# Designing a minibinder for PTS glucose transporter subunit IIA

The target is PTS glucose transporter subunit IIA from Atopobiaceae: MGLLDSLFAPSRPEAVAAEGRAGSIYAPATGEVVPLSQVSDPVFSQGMLGEGLAVRPASGVAYAPVSGAVTSVVASKHAVALRAEGGAEVLLHVGVDTVRLHGKGFTCFVDKGDPVTAGDALISFDQDQISGSGLDDTVIVTVTNSGETGPVRIICADSVRAGEPMLEISPRAYAGER

The starting minibinder is: GEEELKENLRKLRDKVIERYGDENARRAFDLFIANPEKADYYSDIIILYLELRFPDSGEFVEELRRIVEEYKSQ

Backbone model:
């Protein structure tokens, strides 16, 4: 990023309040809840990236769904991977096929290795640019190791506010209960 | 060209399957192979997935980047 580009990049939005409990996944955006089965690409809709949920965002910010650390950020800034404090491996992806914008309209406020707190702003995106390109800006959250963490349960209504509890990871089978 | 991309992706997919036995990685590679016009999309997804699920996957991630870069340069 050149000096002139940094002077005009969007500033990082304020964090939203999120309780941040281990085992909970917080809504990454305010808006309508969308089951993964209704997301337009089979990589998400057929659960290939794990269990999860999506949100049709009311505004152009995606917030950290967990507290933990950033494990990777894609070059075009539309997706990040996070490792939660409780061990959940979480993918946050803005839109379907939005890599085609080559980063235009996207600002990511974190880099690999950065700590994050649930509710931190991670990605801002220009909704008009995404929709003007004929693309979908639905914000997708998956737990890629859901087979290891235990079942992922939807605990929210059909709409959410960013930072609201959205998913809960149930502990792996209660083998210690006799 | 496209046929070379698909062949290199099949070879890489097979290495990833042999190393990790991960069905979701296999299916993601198969989607990429079936949709070469979406190379940037599927390569980003596969890279994010591999790095998150398999921290020791760097060799495969770099091979995928090389395959895609070579394809796009032609």
């Amino acid at each position: 990023m050149g000096l002139l580009d940094s002077l005009f990049a969007p500033s990082r939005p304020e964090a939203v309040a999120a309780e941040g409990r281990a085992g909970s996944i917080y809504a990454p955006a305010t808006g309508e809840v969308v089951p993964l089965s209704q997301v337009s690409d089979p990589v998400f809709s057929q659960g290939m990236l794990g269990e999860g949920l999506a949100v049709r965002p009311a505004s152009g910010v995606a917030y950290a769904p967990v507290s933990g650390a950033v494990t990777s950020v894609v070059a075009s800034k539309h997706a990040v991977a996070l490792r939660a404090e409780g061990g959940a491996e979480v993918l946050l992806h803005v839109g379907v096929d939005t890599v085609r914008l080559h980063g235009k309209g996207f600002t990511c406020f974190v880099d690999k290795g950065d700590p994050v707190t649930a509710g931190d702003a991670l990605i801002s995106f220009d909704q008009d640019q995404i929709s003007g390109s004929g693309l979908d800006d639905t914000v997708i959250v998956t737990v890629t190791n859901s087979g290891e963490t235990g079942p992922v349960r939807i605990i929210c209504a059909d709409s959410v506010r960013a930072g609201e509890p959205m998913l809960e990871i149930s502990p792996r089978a209660y083998a210690g209960e006799r | 060209g496209e046929e070379e991309l698909k062949e290199n992706l099949r070879k890489l997919r097979d290495k990833v399957i042999e190393r990790y036995g991960d069905e979701n990685a296999r299916r993601a590679f198969d989607l990429f192979i079936a949709n070469p016009e979406k190379a940037d999309y599927y390569s980003d997804i596969i890279i994010l997935y591999l790095e998150l699920r398999f921290p020791d996957s760097g060799e495969f991630v770099e091979e995928l980047r090389r395959i895609v870069e070579e394809y796009k340069s032609q």

Every structure and effect on binding here is computed, not measured.

## Helix 2 and its neighbours

Trial 1. Imagine a binder differing from the start only by Ala28→Trp in helix 2 and Asp44→Gly in helix 3. How does its affinity compare?

Prediction: Lower, so the start remains the working design. Trp28 reaches target Val43, Met48 and Leu49, where alanine only grazes Met48. However, Gly44 loses target Val74, and binder Asn24 and Arg27 lose their hydrogen bonds to the target.

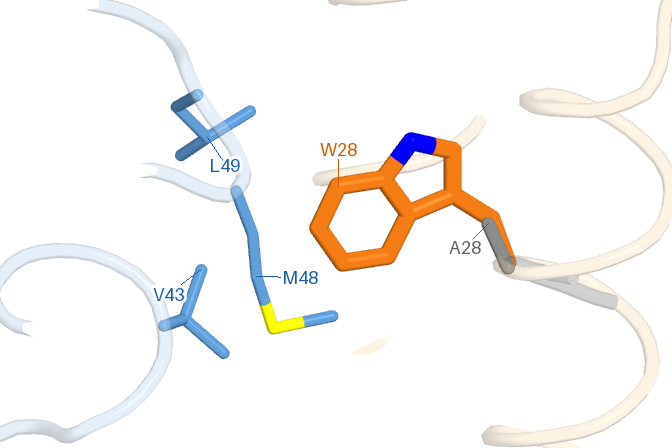
Ala28→Trp beside target Val43, Met48 and Leu49, with the old binder overlaid on the new pose (old side chain gray, new orange, target blue). Here and below, any dashes link polar atoms that lie close in one sampled model; only those that persist from model to model count as bonds in the text.

Trial 2. Are Leu31→Arg in helix 2 and Lys38→Val in the following loop likely to strengthen binding?

Prediction: No, they probably weaken it greatly. Arg31 keeps target Pro42 and Met48 but loses Val43, and uncharged Val38 cannot replace lysine's salt bridge to target Asp41.

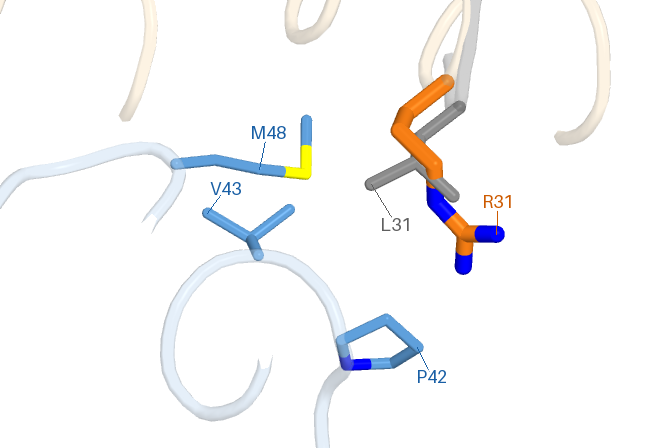
Leu31→Arg beside target Pro42, Val43 and Met48.

## Along helix 3

Trial 3. What is the net effect of Tyr49→Phe, Glu51→Pro and Arg53→Met?

Prediction: A large loss in binding. Met53 still touches target Thr144 and Asn145 but lacks arginine's salt bridges to Glu89 and Glu148. Phe49 loses target Thr144, and proline may distort the helix.

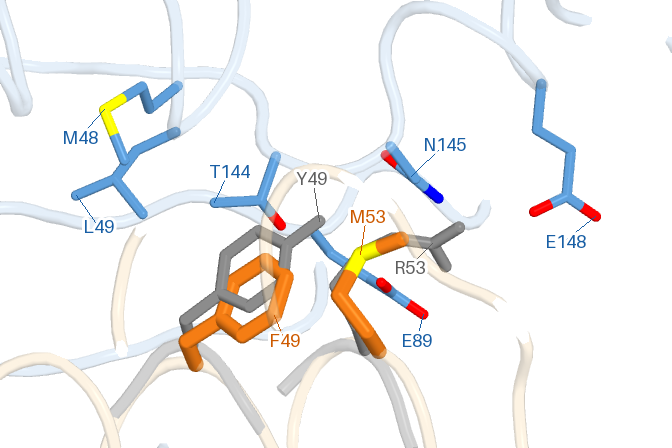
Arg53→Met and Tyr49→Phe near target Leu49, Glu89, Thr144 and Glu148.

Trial 4. How does affinity compare with Ile45→Val and Arg53→Tyr?

Prediction: Much lower. Tyr53 preserves a hydrogen bond to the backbone of target Thr144, but the salt bridges again disappear. The shorter Val45 trades target Phe44 and Leu49 for Val43.

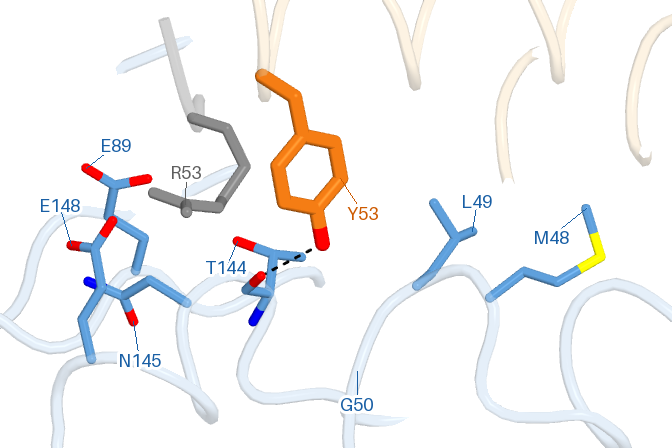
Arg53→Tyr near target Glu89, Thr144, Asn145 and Glu148.

Trial 5. Are Leu48→Ile and Leu52→Pro likely to strengthen binding?

Prediction: No, they probably weaken it sharply. Leu52 nestles among target Thr71, Ala81, Glu89, Val90 and Thr144, its backbone hydrogen-bonding to Arg83; proline retains only Thr71 and Glu89. Ile48 still meets target Val74 and Leu91, making proline the likelier cause.

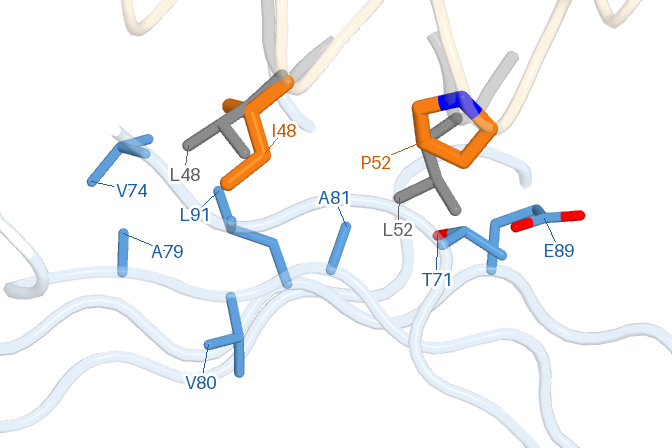
Leu48→Ile and Leu52→Pro near target Thr71, Val74, Ala81 and Leu91.

Trial 6. What is the net effect of Arg27→Glu, Leu52→Lys and Arg53→Asn?

Prediction: A large loss, and the binder cannot be placed reliably, so its new contacts are unknown. Removing Leu52's packing, Arg53's charge and Arg27's hydrogen bond to target Gln46 plausibly costs too much at once.

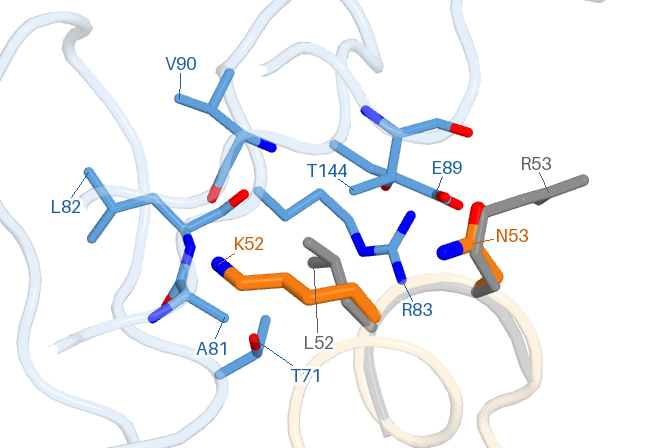
Leu52→Lys and Arg53→Asn overlaid on the earlier design's pose, near target Ala81, Arg83, Glu89 and Thr144.

## Around target Met48

Trial 7. Suppose the binder carries Ala28→Met, Leu31→Phe and Lys38→Arg. How does its affinity compare?

Prediction: Higher, and these changes enter the working design. Met28 covers target Val43, Met48 and Leu49 as tryptophan does, but the hydrogen bonds of binder Asn24 and Arg27 survive, perhaps because methionine is slimmer and flexible. Arg38 pairs with target Asp97 as well as Asp41, while Phe31 loses target Val43. The credit cannot be divided.

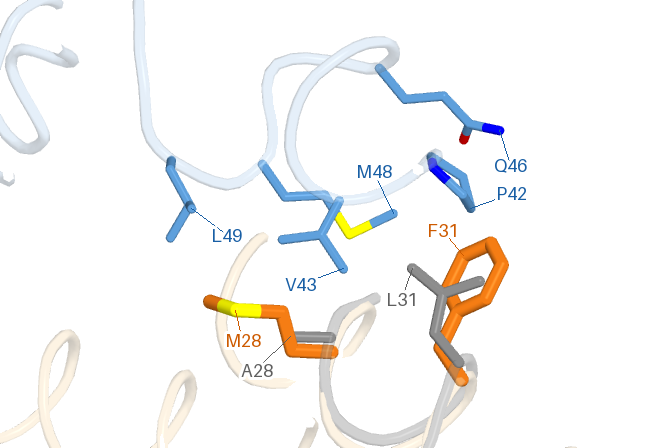
Leu31→Phe and Ala28→Met beside target Pro42, Val43, Met48 and Leu49.

Trial 8. Are Phe31→Tyr and Asp40→Glu likely to strengthen binding?

Prediction: No, they are probably neutral, and neither is kept. Tyr31 adds a hydrogen bond to target Gln46, and Glu40 touches target Val99 as aspartate does. The new bond may merely replace one to water.

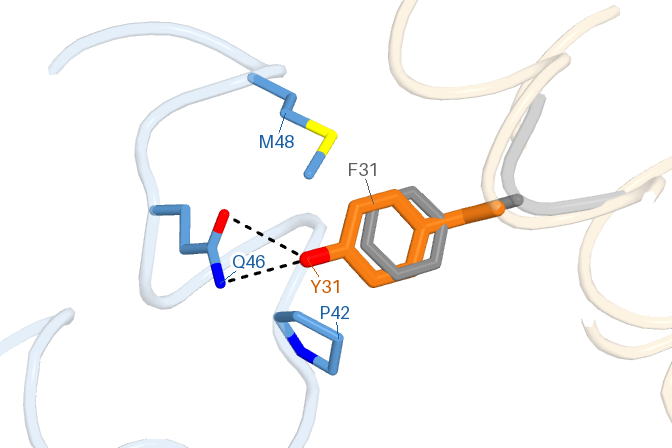
Phe31→Tyr beside target Pro42, Gln46 and Met48.

## Around target Val74

Trial 9. What is the net effect of Asn24→His and Leu48→Phe?

Prediction: A large loss. His24 preserves the hydrogen bond to target Met48's backbone, and Phe48 adds target Ala79, Val80 and Ala81. Yet binder Met28, Tyr49 and Leu52 all lose some packing, suggesting that the bulkier ring unsettles the fit.

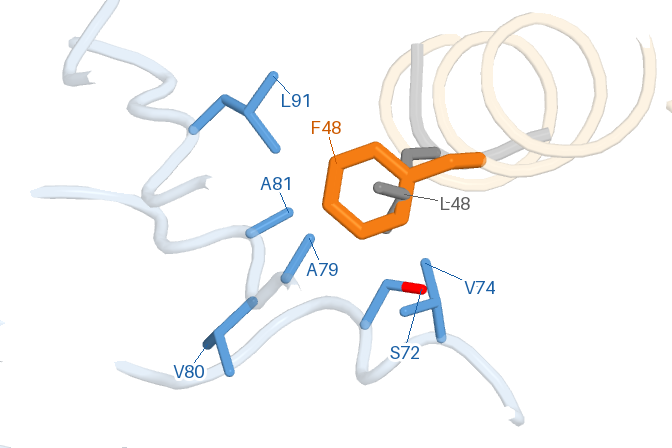
Leu48→Phe among target Ser72, Val74, Ala79, Ala81 and Leu91.

Trial 10. How does affinity compare with Asp44→Leu, Glu51→Asp and Arg53→Ser?

Prediction: Much lower. Leu44 extends beyond target Val74 to His78 and Val99, but neither Asp51 nor Ser53 holds the target steadily. Since Glu51 only brushes target Ser72, losing Arg53's salt bridges probably matters more.

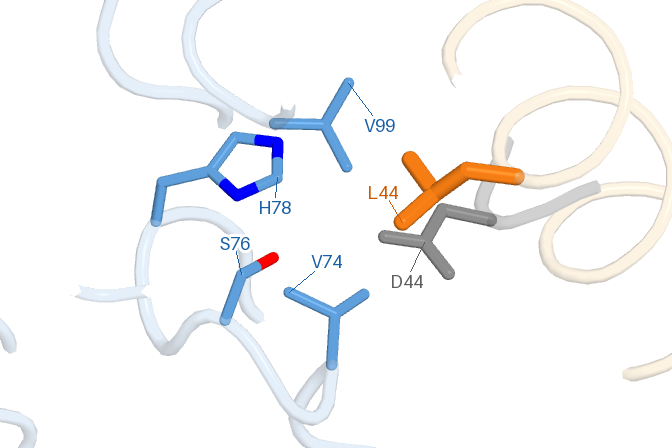
Asp44→Leu beside target Val74, His78 and Val99.

## Around target Asp41 and Asp97

Trial 11. Are Tyr41→Lys and Tyr49→Glu, both in helix 3, likely to strengthen binding?

Prediction: No, they probably weaken it greatly. Where Tyr41 hydrogen-bonds to target Asp41, lysine forms salt bridges with Asp41 and Asp97. But Glu49 largely gives up tyrosine's packing against target Leu49 and Thr144, and helix 2 loses contacts too.

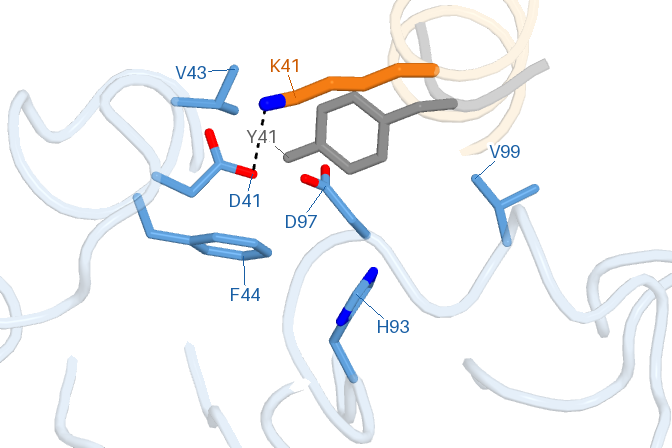
Tyr41→Lys near target Asp41, Val43 and Asp97.

Trial 12. What is the net effect of Phe31→Trp and Tyr41→Ser?

Prediction: A net gain, and both join the working design. Trp31 recovers target Val43, while Ser41 hydrogen-bonds to target Asp97 instead of Asp41. Binder Tyr42 takes over target Asp41 and binder Ile45 regains target Phe44, so the small serine may let helix 3 settle.

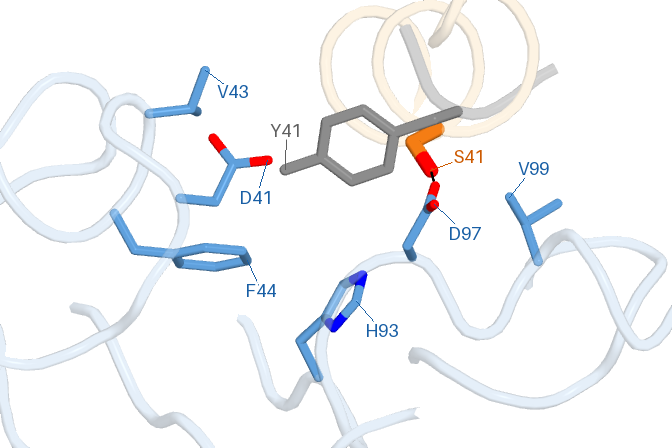
Tyr41→Ser near target Asp41, Phe44 and Asp97.

Trial 13. Imagine restoring the original residues with Trp31→Leu and Arg38→Lys. How does affinity compare?

Prediction: Higher, and both are carried forward. Leu31 meets the same target residues as tryptophan: Pro42, Val43 and Met48. Lys38 pairs with target Asp41 and Asp97, whereas arginine here reaches only Asp41. A side chain's reach seems to depend on its neighbours.

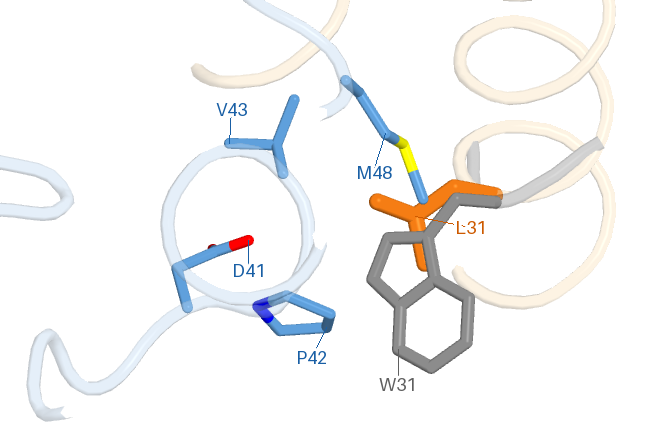
Trp31→Leu beside target Pro42, Val43 and Met48.

## Across helices 2 and 3

Trial 14. Are Leu52→Ala and Arg53→Lys likely to strengthen binding?

Prediction: No, they probably weaken it. Ala52 only skims the site leucine fills. Lys53 stays positive but loses the salt bridges to target Glu89 and Glu148, suggesting that charge alone is insufficient here.

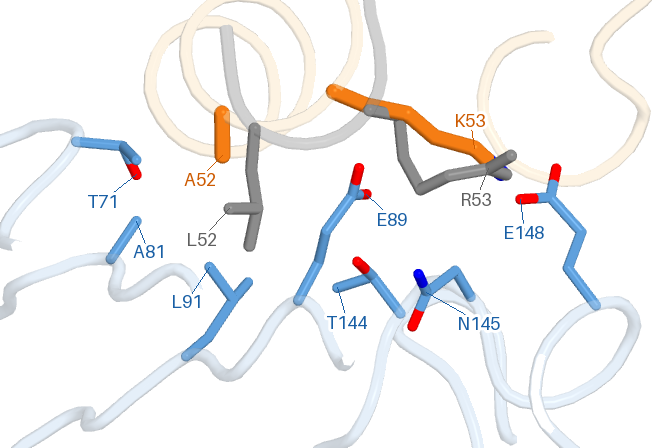
Leu52→Ala and Arg53→Lys near target Ala81, Glu89, Thr144 and Glu148.

Trial 15. What is the net effect of Met28→Leu, Ser41→Glu and Leu52→Lys?

Prediction: A large loss. Leu28 keeps methionine's partners, while Glu41 hydrogen-bonds to target His93 instead of Asp97. Lys52 gains a salt bridge to target Glu89 but loses Thr71, Arg83 and Val90. Partly burying lysine and placing glutamate near the target's aspartates may both be costly.

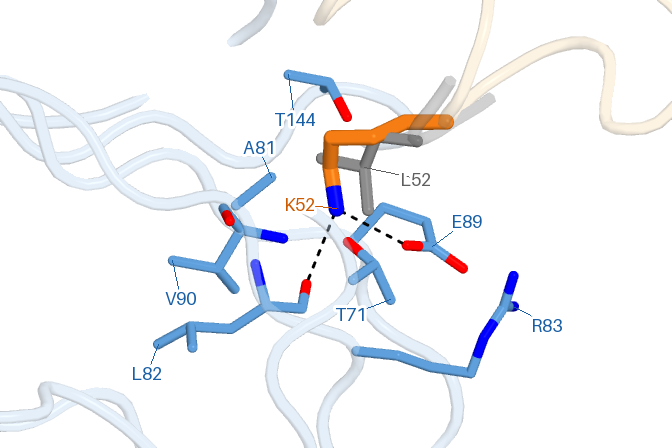
Leu52→Lys among target Thr71, Ala81, Leu82 and Glu89.

Trial 16. How does affinity compare with Arg27→Leu, Leu31→Val and Asp44→Tyr?

Prediction: Lower. Tyr44 gains hydrogen bonds to target His78 and His93, but Leu27 loses arginine's bond to target Gln46's backbone, and Val31 falls short of target Val43. Binder Asp40, Leu48 and Tyr49 also shed contacts.

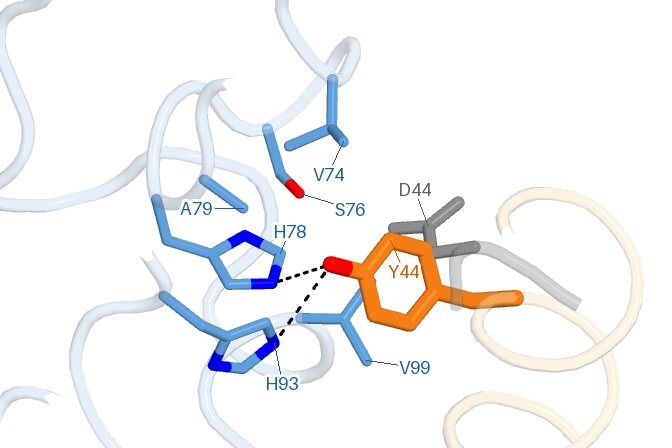
Asp44→Tyr beside target Val74, His78, His93 and Val99.

## The whole interface

The best design comes from trial 13. It differs from the start only by Ala28→Met and Tyr41→Ser, and is predicted to bind far better, with a confidently modelled interface.

Its sequence is: GEEELKENLRKLRDKVIERYGDENARRMFDLFIANPEKADSYSDIIILYLELRFPDSGEFVEELRRIVEEYKSQ

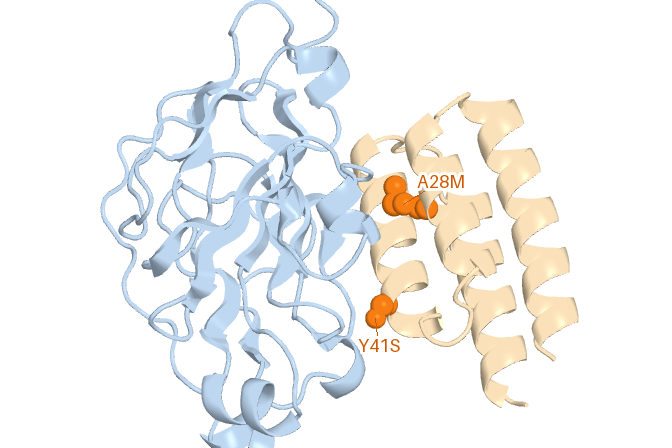
The final complex, target pale blue and binder pale orange, with side chains that differ from the start as orange spheres.

What does this target want? Because changes always come in groups, each position's preference is an inference. The predictions favor a nonpolar face on binder helix 3, made of Ile45, Leu48, Tyr49 and Leu52, followed by Arg53 to pair with target Glu89 and Glu148. Every variant replacing any of these is predicted to bind less well.

On binder helix 2, they favor flexible, nonpolar Met28 and Leu31 against target Val43 and Met48, with Asn24 and Arg27 supplying hydrogen bonds; position 31 also tolerates aromatic rings. Facing target Asp41 and Asp97, they favor the binder's positive Lys38, small polar Ser41 and hydrogen-bonding Tyr42.

They argue against proline in helix 3, a shortened or charged residue at binder position 52, and bulk at 28, 44 or 48 that adds local contacts while established ones slip away.